Designing an antibody Fv against an archaeal cytoplasmic protein

A tryptophan on a beta strand is the landmark of this site on an archaeal cytoplasmic protein, where strands, helices and loops present several aspartates.

The target sequence is: MFEKIAEKFKKKSNFPDDADGNVLRGLVDRGVDLSRPCVVEFFITIPNESKGKELLKILEENNFKDCRLYHNVPDEHYDFEDSWDIIYTKKFVITYDEIVNIQNKLDELSKPFDSHIDGWGTFGPKQD

The starting Fv is: VH: EVQLLESGGGLVQPGGSLRLSCAASGFTFSGFNMAWVRQAPGKGLEWVSLLKVRGGITYYADSVKGRFTISRDNSKNTLFLQMNRLRVEDTAVYFCVRAGGTYDWYFDLWGRGTLVTVSS VL: DIQMTQSPSTLSASVGDRVTMTCRASQTVYYYLAWYQQKPGKAPKLLIYQYDILQSGIPSRFSGSGSGTEFTLTISSLQPDDVATYYCQQESTRATFGLGTKVEIK

This is the structural model for those sequences.
């Protein structure tokens, strides 16, 4: 049992051939120990502050604790497109199935607000 | 064997239209975000458009919004770029690219490119 | 959009030299920076993403460093195969590229 689980996390070819699997393979290649809890961020793109505030309430009501509404404010020296994100943060032992399940649930809750899951990541040591 | 192959480039007059195709092989095409990046002759790289797996969500550079449409046919492992109302400034080699991440847009697989020339 | 400024525009060095090139963003891109190599007549190839993660299959003589608005690509010992133009790219929603640094052998 344990050898089977450890072997699963040691081989990058054990992840599905898709974007989520590719990120997981990259983490393993970088030496991240996926058997230990990682701080993972999930990114939701939102059209405006008002819809962001409504979605934030919905996420909290659905047990997505540790969500933050973030405004990408243009630098006064340089122009760029104004944008809004919600960042959901969770610490857990990463599995492919949990990554997909969390993304699916977040996306389902976001669609009524013209919002969508944009992806996920973990920076490991760089998040400190 | 993992590869992307673009086609459909050519010479077109300003105001014309072209449709680029990108055939994918050797990986599960439907599982990846895909994009187009272009390079004008003697110039640098410019991102054009991206198509996300989730929800079919599309992004466009401001320079092409309203004129270009990205799409995919997963049953044919093919990415498309419909280019309308072409301008001389659209002259470039167009690369089909695969995004390697889910959130961040780094491109870990590139096609060889197809040349689009817009000239009167 | 975020402006990406690369320097120098051309770099000449001898085989075995340590070469360094820089990329500056007009505002912070945090850790979201990629480096690409492009040889004449070829498509670009990803070298580094998230500013310092080496892509699978890229020689360890390539490394990235920096953060925020200033990033550096280093080739620890230049090889003839490294003659190319190198592009930086911020990895956010606009995927903006620098104009490139051309590396030549003396």
């Amino acid at each position: 049992m344990f050898e089977k689980i450890a072997e699963k996390f040691k081989k990058k070819s054990n992840f599905p051939d898709d974007a989520d699997g590719n990120v997981l393979r990259g983490l393993v290649d970088r030496g991240v120990d996926l058997s230990r809890p990682c701080v993972v961020e999930f990114f939701i793109t939102i059209p405006n502050e008002s819809k962001g505030k409504e979605l934030l309430k919905i996420l909290e009501e659905n047990n997505f604790k540790d969500c933050r509404l973030y405004h990408n404010v243009p630098d006064e020296h340089y122009d760029f497109e104004d944008s809004w994100d919600i960042i959901y943060t969770k610490k857990f032992v990463i599995t492919y199935d949990e990554i997909v399940n969390i993304q699916n649930k977040l996306d389902e809750l976001s669609k009524p607000f013209d919002s969508h899951i944009d992806g996920w990541g973990t920076f490991g040591p760089k998040q400190d | 064997e993992v590869q992307l192959l673009e086609s459909g480039g050519g010479l077109v007059q300003p105001g014309g239209s072209l449709r680029l195709s990108c055939a994918a092989s050797g990986f599960t095409f439907s599982g990846f975000n895909m994009a187009w990046v272009r390079q004008a002759p003697g110039k640098g790289l410019e991102w054009v458009s991206l198509l996300k797996v989730r929800g079919g969500i599309t992004y466009y550079a401001d320079s092409v919004k309203g004129r270009f449409t990205i799409s995919r046919d997963n049953s044919k492992n093919t990415l498309f770029l419909q280019m309308n109302r072409l301008r001389v400034e659209d002259t470039a080699v167009y690369f089909c690219v695969r995004a390697g991440g889910t959130y961040d847009w780094y491109f870990d697989l590139w096609g060889r490119g197809t040349l689009v020339t817009v000239s009167s | 959009d975020i402006q990406m400024t690369q320097s120098p525009s051309t770099l000449s060095a001898s085989v075995g030299d340590r070469v360094t090139m820089t990329c500056r963003a007009s505002q912070t891109v945090y850790y979201y920076l990629a480096w690409y190599q492009q040889k004449p007549g070829k498509a670009p190839k990803l070298l580094i993403y998230q500013y310092d993660i080496l892509q699978s299959g890229i020689p360890s003589r390539f490394s990235g460093s920096g953060s925020g608005t200033e990033f550096t690509l280093t080739i620890s010992s230049l090889q003839p195969d490294d003659v190319a133009t190198y592009y930086c790219q911020q990895e956010s929603t606009r995927a903006t590229f620098g104009l490139g640094t051309k590396v030549e052998i003396k």

Binder residues carry H: or L: for the heavy or light chain and are numbered sequentially along each; target residues have no prefix. All structures and outcomes here come from computational prediction, with no assay behind them.

At the start, H:T102 lies against that tryptophan, W120, while CDR-H1 covers D17 to A19 and H:K52 pairs with D118. Each trial edits the template, the best design so far, and is compared with it.

Trial 1 changes Y to F at position H:103 and Y to N at position H:106, both in CDR-H3. The first tyrosine rests on F43, D118 and G119; the second grazes N22. The variant is predicted to bind worse and is dropped. It cannot be placed reliably on the target, and neither edit can be singled out.

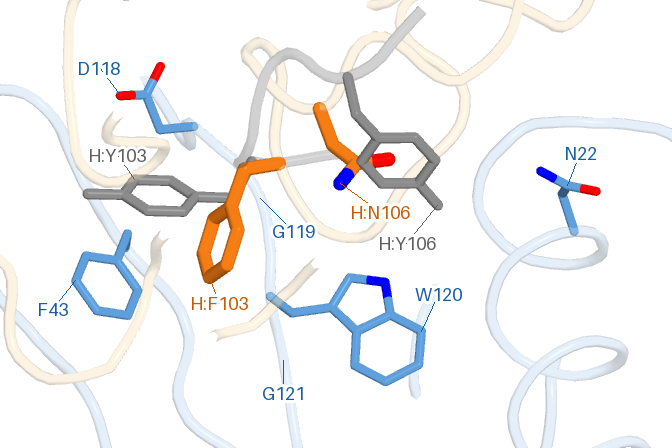
Y to F at H:103 and Y to N at H:106 near N22, F43 and D118, with old side chains gray, new ones orange and target residues blue. Dashes in these pictures mark polar contacts in a single prediction; the description keeps to bonds found in a majority of the models.

Trial 2 changes T to K at position L:93, a CDR-L3 residue without a lasting target contact. This is predicted to boost binding and joins the template. The lysine hydrogen-bonds to T45 and forms a salt bridge with D85, so its length and charge probably reach an acidic patch that threonine misses.

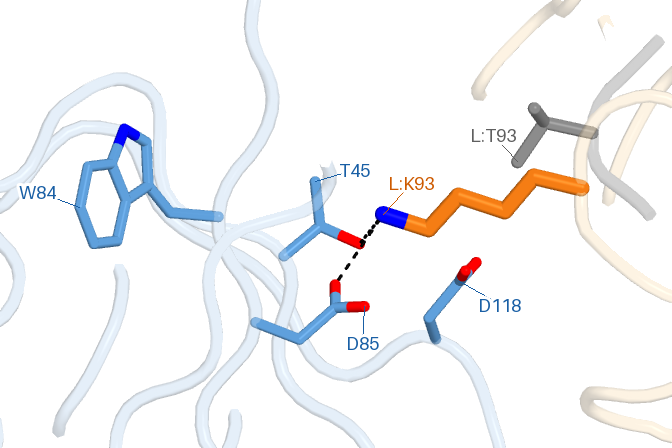
T to K at L:93, with T45, D85 and D118.

Trial 3 changes G to P at position H:31 in CDR-H1, where the backbone hydrogen-bonds to that of A19. The variant is expected to be a far weaker binder, and its pose is uncertain. Proline lacks an amide hydrogen and restricts the backbone, either of which could disrupt this pairing.

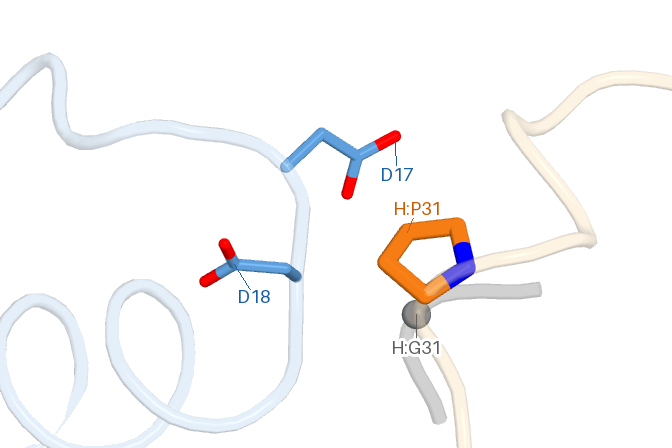
G to P at H:31, beside D17 and D18.

Trial 4 changes K to Y at position L:93, replacing the partner of T45 and D85. The edit is predicted to diminish binding sharply, so lysine stays. Tyrosine only brushes N72 and F80, and H:R54 loses its contact with I117. A neutral ring apparently cannot stand in for the flexible cation.

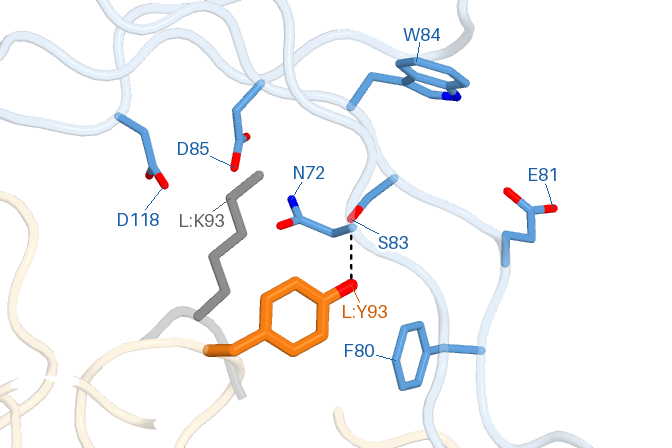
K to Y at L:93, with N72, F80 and D85.

Trial 5 changes F to Y at position H:32, whose CDR-H1 ring sits against D17, D18, A19 and N22. Predicted binding is essentially unchanged, and the template keeps phenylalanine. Tyrosine hydrogen-bonds to D17 and N22, and H:Y103 gains contact with W120, but the packing against D18 and A19 goes, as does the bond from H:D108 to N22. Gains and losses seem to cancel.

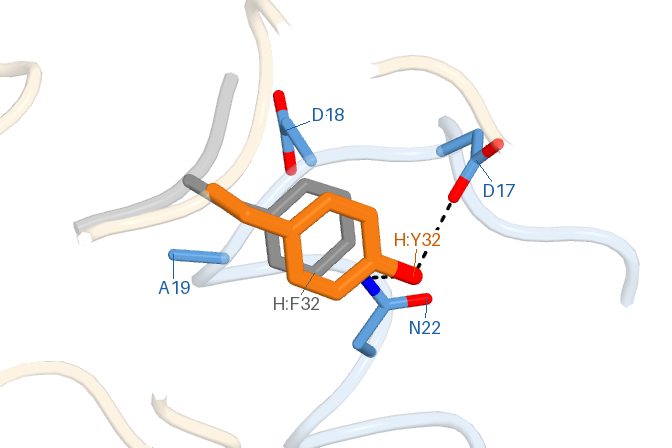
F to Y at H:32, among D17, D18, A19 and N22.

Trial 6 changes W to Y at position H:105, a CDR-H3 residue with no consistent target partner. The variant is expected to bind about as well and is not kept. Tyrosine skims D118, while L:K93 loses its bridge to D85, suggesting that this particular pairing is dispensable.

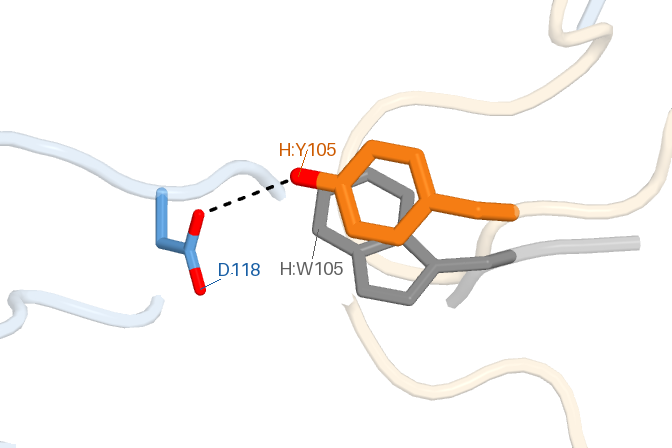
W to Y at H:105, near D118.

Trial 7 changes V to R at position H:53 in CDR-H2, where valine makes no stable contact. The result is expected to be a stronger binder and becomes the template. Arginine forms a salt bridge with D20 and a hydrogen bond with Q103. Linking these two helical residues probably outweighs the packing lost between H:T28 and D17.

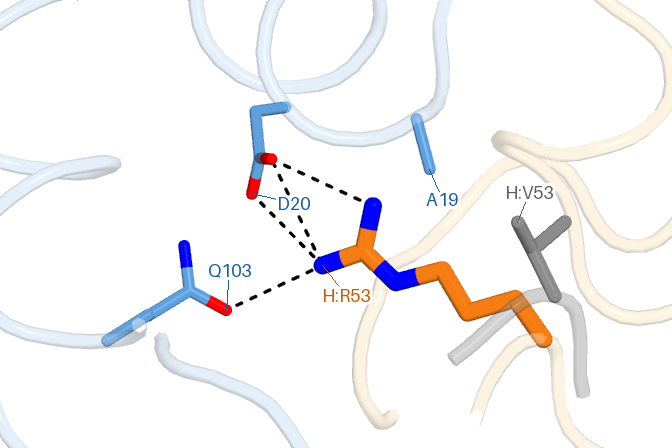
V to R at H:53, with A19, D20 and Q103.

Trial 8 changes D to Y at position H:108, a CDR-H3 residue hydrogen-bonded to N22. This design is predicted to bind much worse, and no dependable pose emerges. Trial 5 loses the same bond without net cost, so the ring's bulk or the missing charge may also disturb the base of the loop.

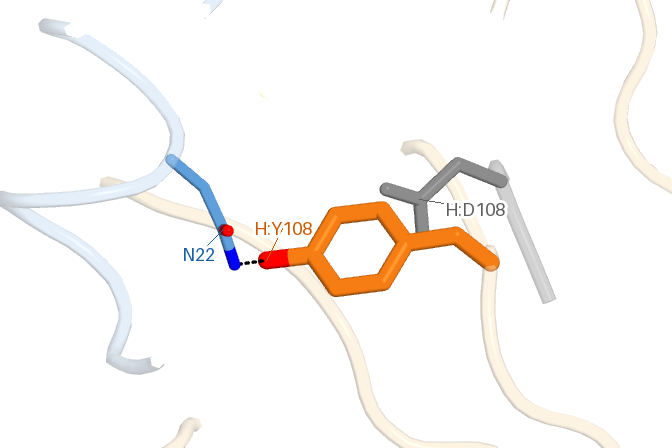
D to Y at H:108, near N22.

Trial 9 changes G to T at position H:55 in CDR-H2 and R to L at position H:98 in CDR-H3. The original residues lightly touch H116 and N22, respectively. Together the edits are predicted to diminish binding greatly, and both are discarded. Without a trustworthy pose, contacts cannot explain the loss or assign it to either.

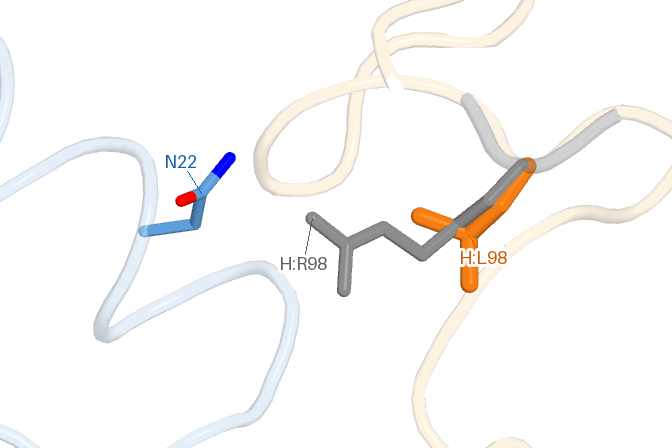
R to L at H:98 near N22, with the variant overlaid on the earlier design's pose.

Trial 10 changes R to G at position H:53, where arginine engages D20 and Q103. The variant is expected to be a weaker binder, so arginine remains. Glycine, like valine, holds no target contact, which suggests that arginine's benefit lies in its own interactions rather than in removing valine.

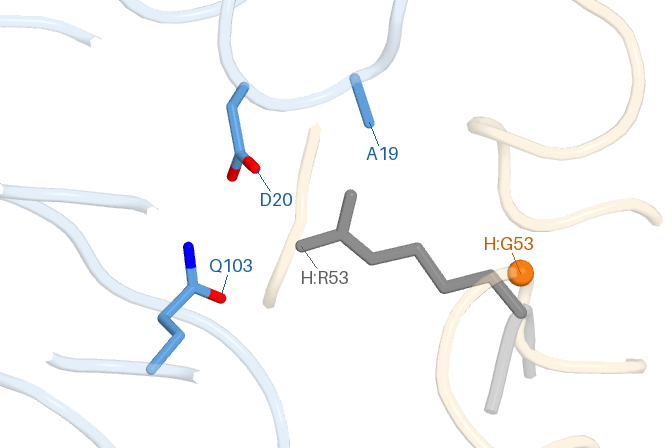
R to G at H:53, with A19, D20 and Q103.

Trial 11 changes G to R at position H:55, which just reaches H116, and A to V at position H:99, a CDR-H3 residue without a regular contact. The pair is predicted to bind better, and both edits are carried forward. Arginine makes a salt bridge to D107, lies along K111 and H116, and hydrogen-bonds to the S115 backbone; valine gains no partner. Those contacts offer a plausible explanation, but neither edit is tested alone.

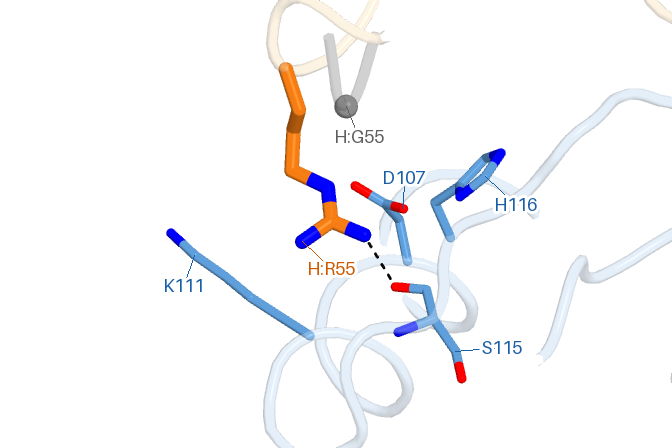
G to R at H:55, with D107, K111, S115 and H116.

Trial 12 changes F to G at position H:32, the ring against D17, D18, A19 and N22. A much weaker binder is expected. Glycine keeps only a glancing contact with A19, the pose shifts, and N22 loses its hydrogen bonds to H:D108 and the H:G100 backbone. The ring probably seats the Fv so that these bonds can form.

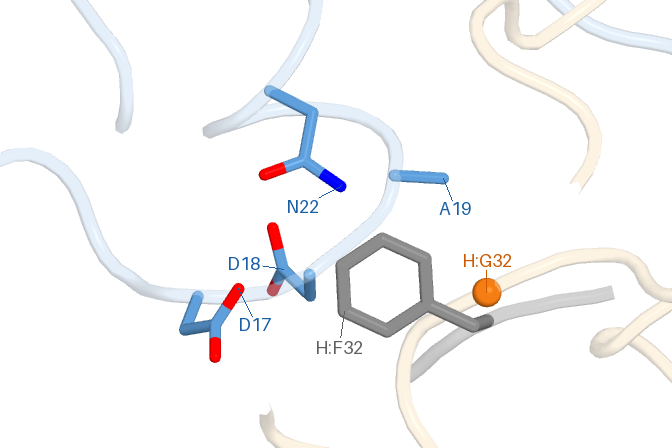
F to G at H:32, among D17, D18, A19 and N22.

Trial 13 changes F to Y at position H:27, a CDR-H1 residue in faint contact with D17. Predicted binding stays level, and the template stands. Tyrosine is just as peripheral, its hydroxyl apparently finding no target partner.

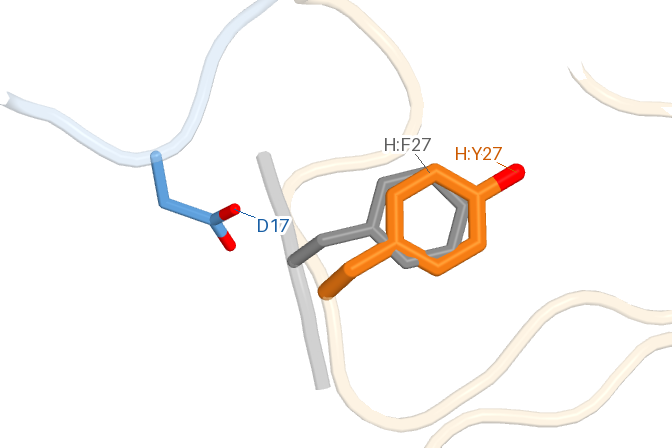
F to Y at H:27, near D17.

Trial 14 changes F to W at position H:32, over D17 to A19 and N22, and R to A at position H:98, which grazes N22. The combination is predicted to bind far worse and is set aside. Tryptophan contacts only D18 and N22, and alanine has no persistent contact. A poorly fitting ring, lost support for CDR-H3, or both could be responsible.

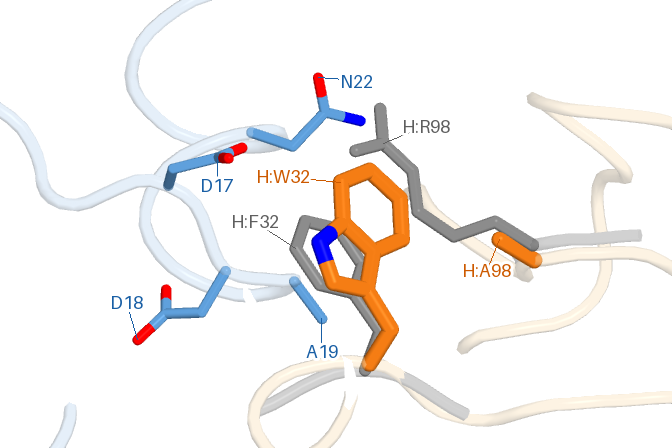
F to W at H:32 and R to A at H:98, with D17, D18, A19 and N22.

The best design overall comes from trial 11 and carries L:K93, H:R53, H:R55 and H:V99. It is predicted to bind far better than the start, with a confidently modelled interface in which L:K93 keeps its bond to T45 but pairs with D118 instead of D85.

Its sequence is: VH: EVQLLESGGGLVQPGGSLRLSCAASGFTFSGFNMAWVRQAPGKGLEWVSLLKRRRGITYYADSVKGRFTISRDNSKNTLFLQMNRLRVEDTAVYFCVRVGGTYDWYFDLWGRGTLVTVSS VL: DIQMTQSPSTLSASVGDRVTMTCRASQTVYYYLAWYQQKPGKAPKLLIYQYDILQSGIPSRFSGSGSGTEFTLTISSLQPDDVATYYCQQESKRATFGLGTKVEIK

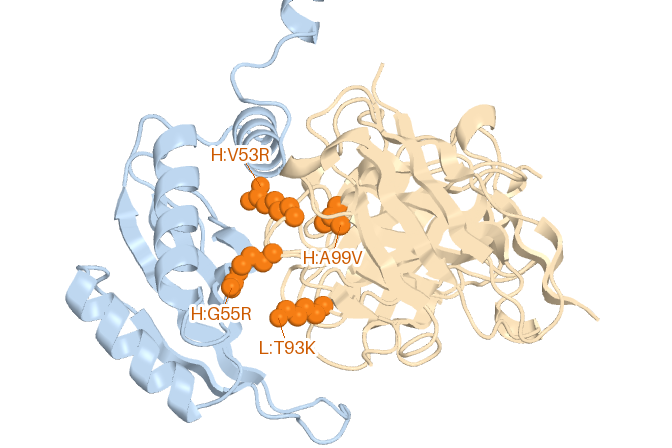
The whole final complex, with the target pale blue, the binder pale orange and side chains that differ from the start as orange spheres.

Against this target, the predictions favor long, positive side chains that reach aspartates and add a hydrogen bond nearby: lysine at L:93, arginine at H:53 for D20, and arginine at H:55 for D107, the last tested only alongside H:V99. These supplement a retained core of H:K52 on D118, H:R54 on N104 and I117, H:T102 on W120 and H:Y103 on F43.

Around A19 and N22, they favor preserving the fit, with glycine at H:31, phenylalanine or tyrosine at H:32 and aspartate at H:108. They disfavor proline at H:31, glycine at H:32 or H:53, and tyrosine at L:93 or H:108. Replacing H:R98, H:Y103 or H:Y106, or introducing H:W32 or H:T55, also looks risky, though that evidence comes only from paired edits.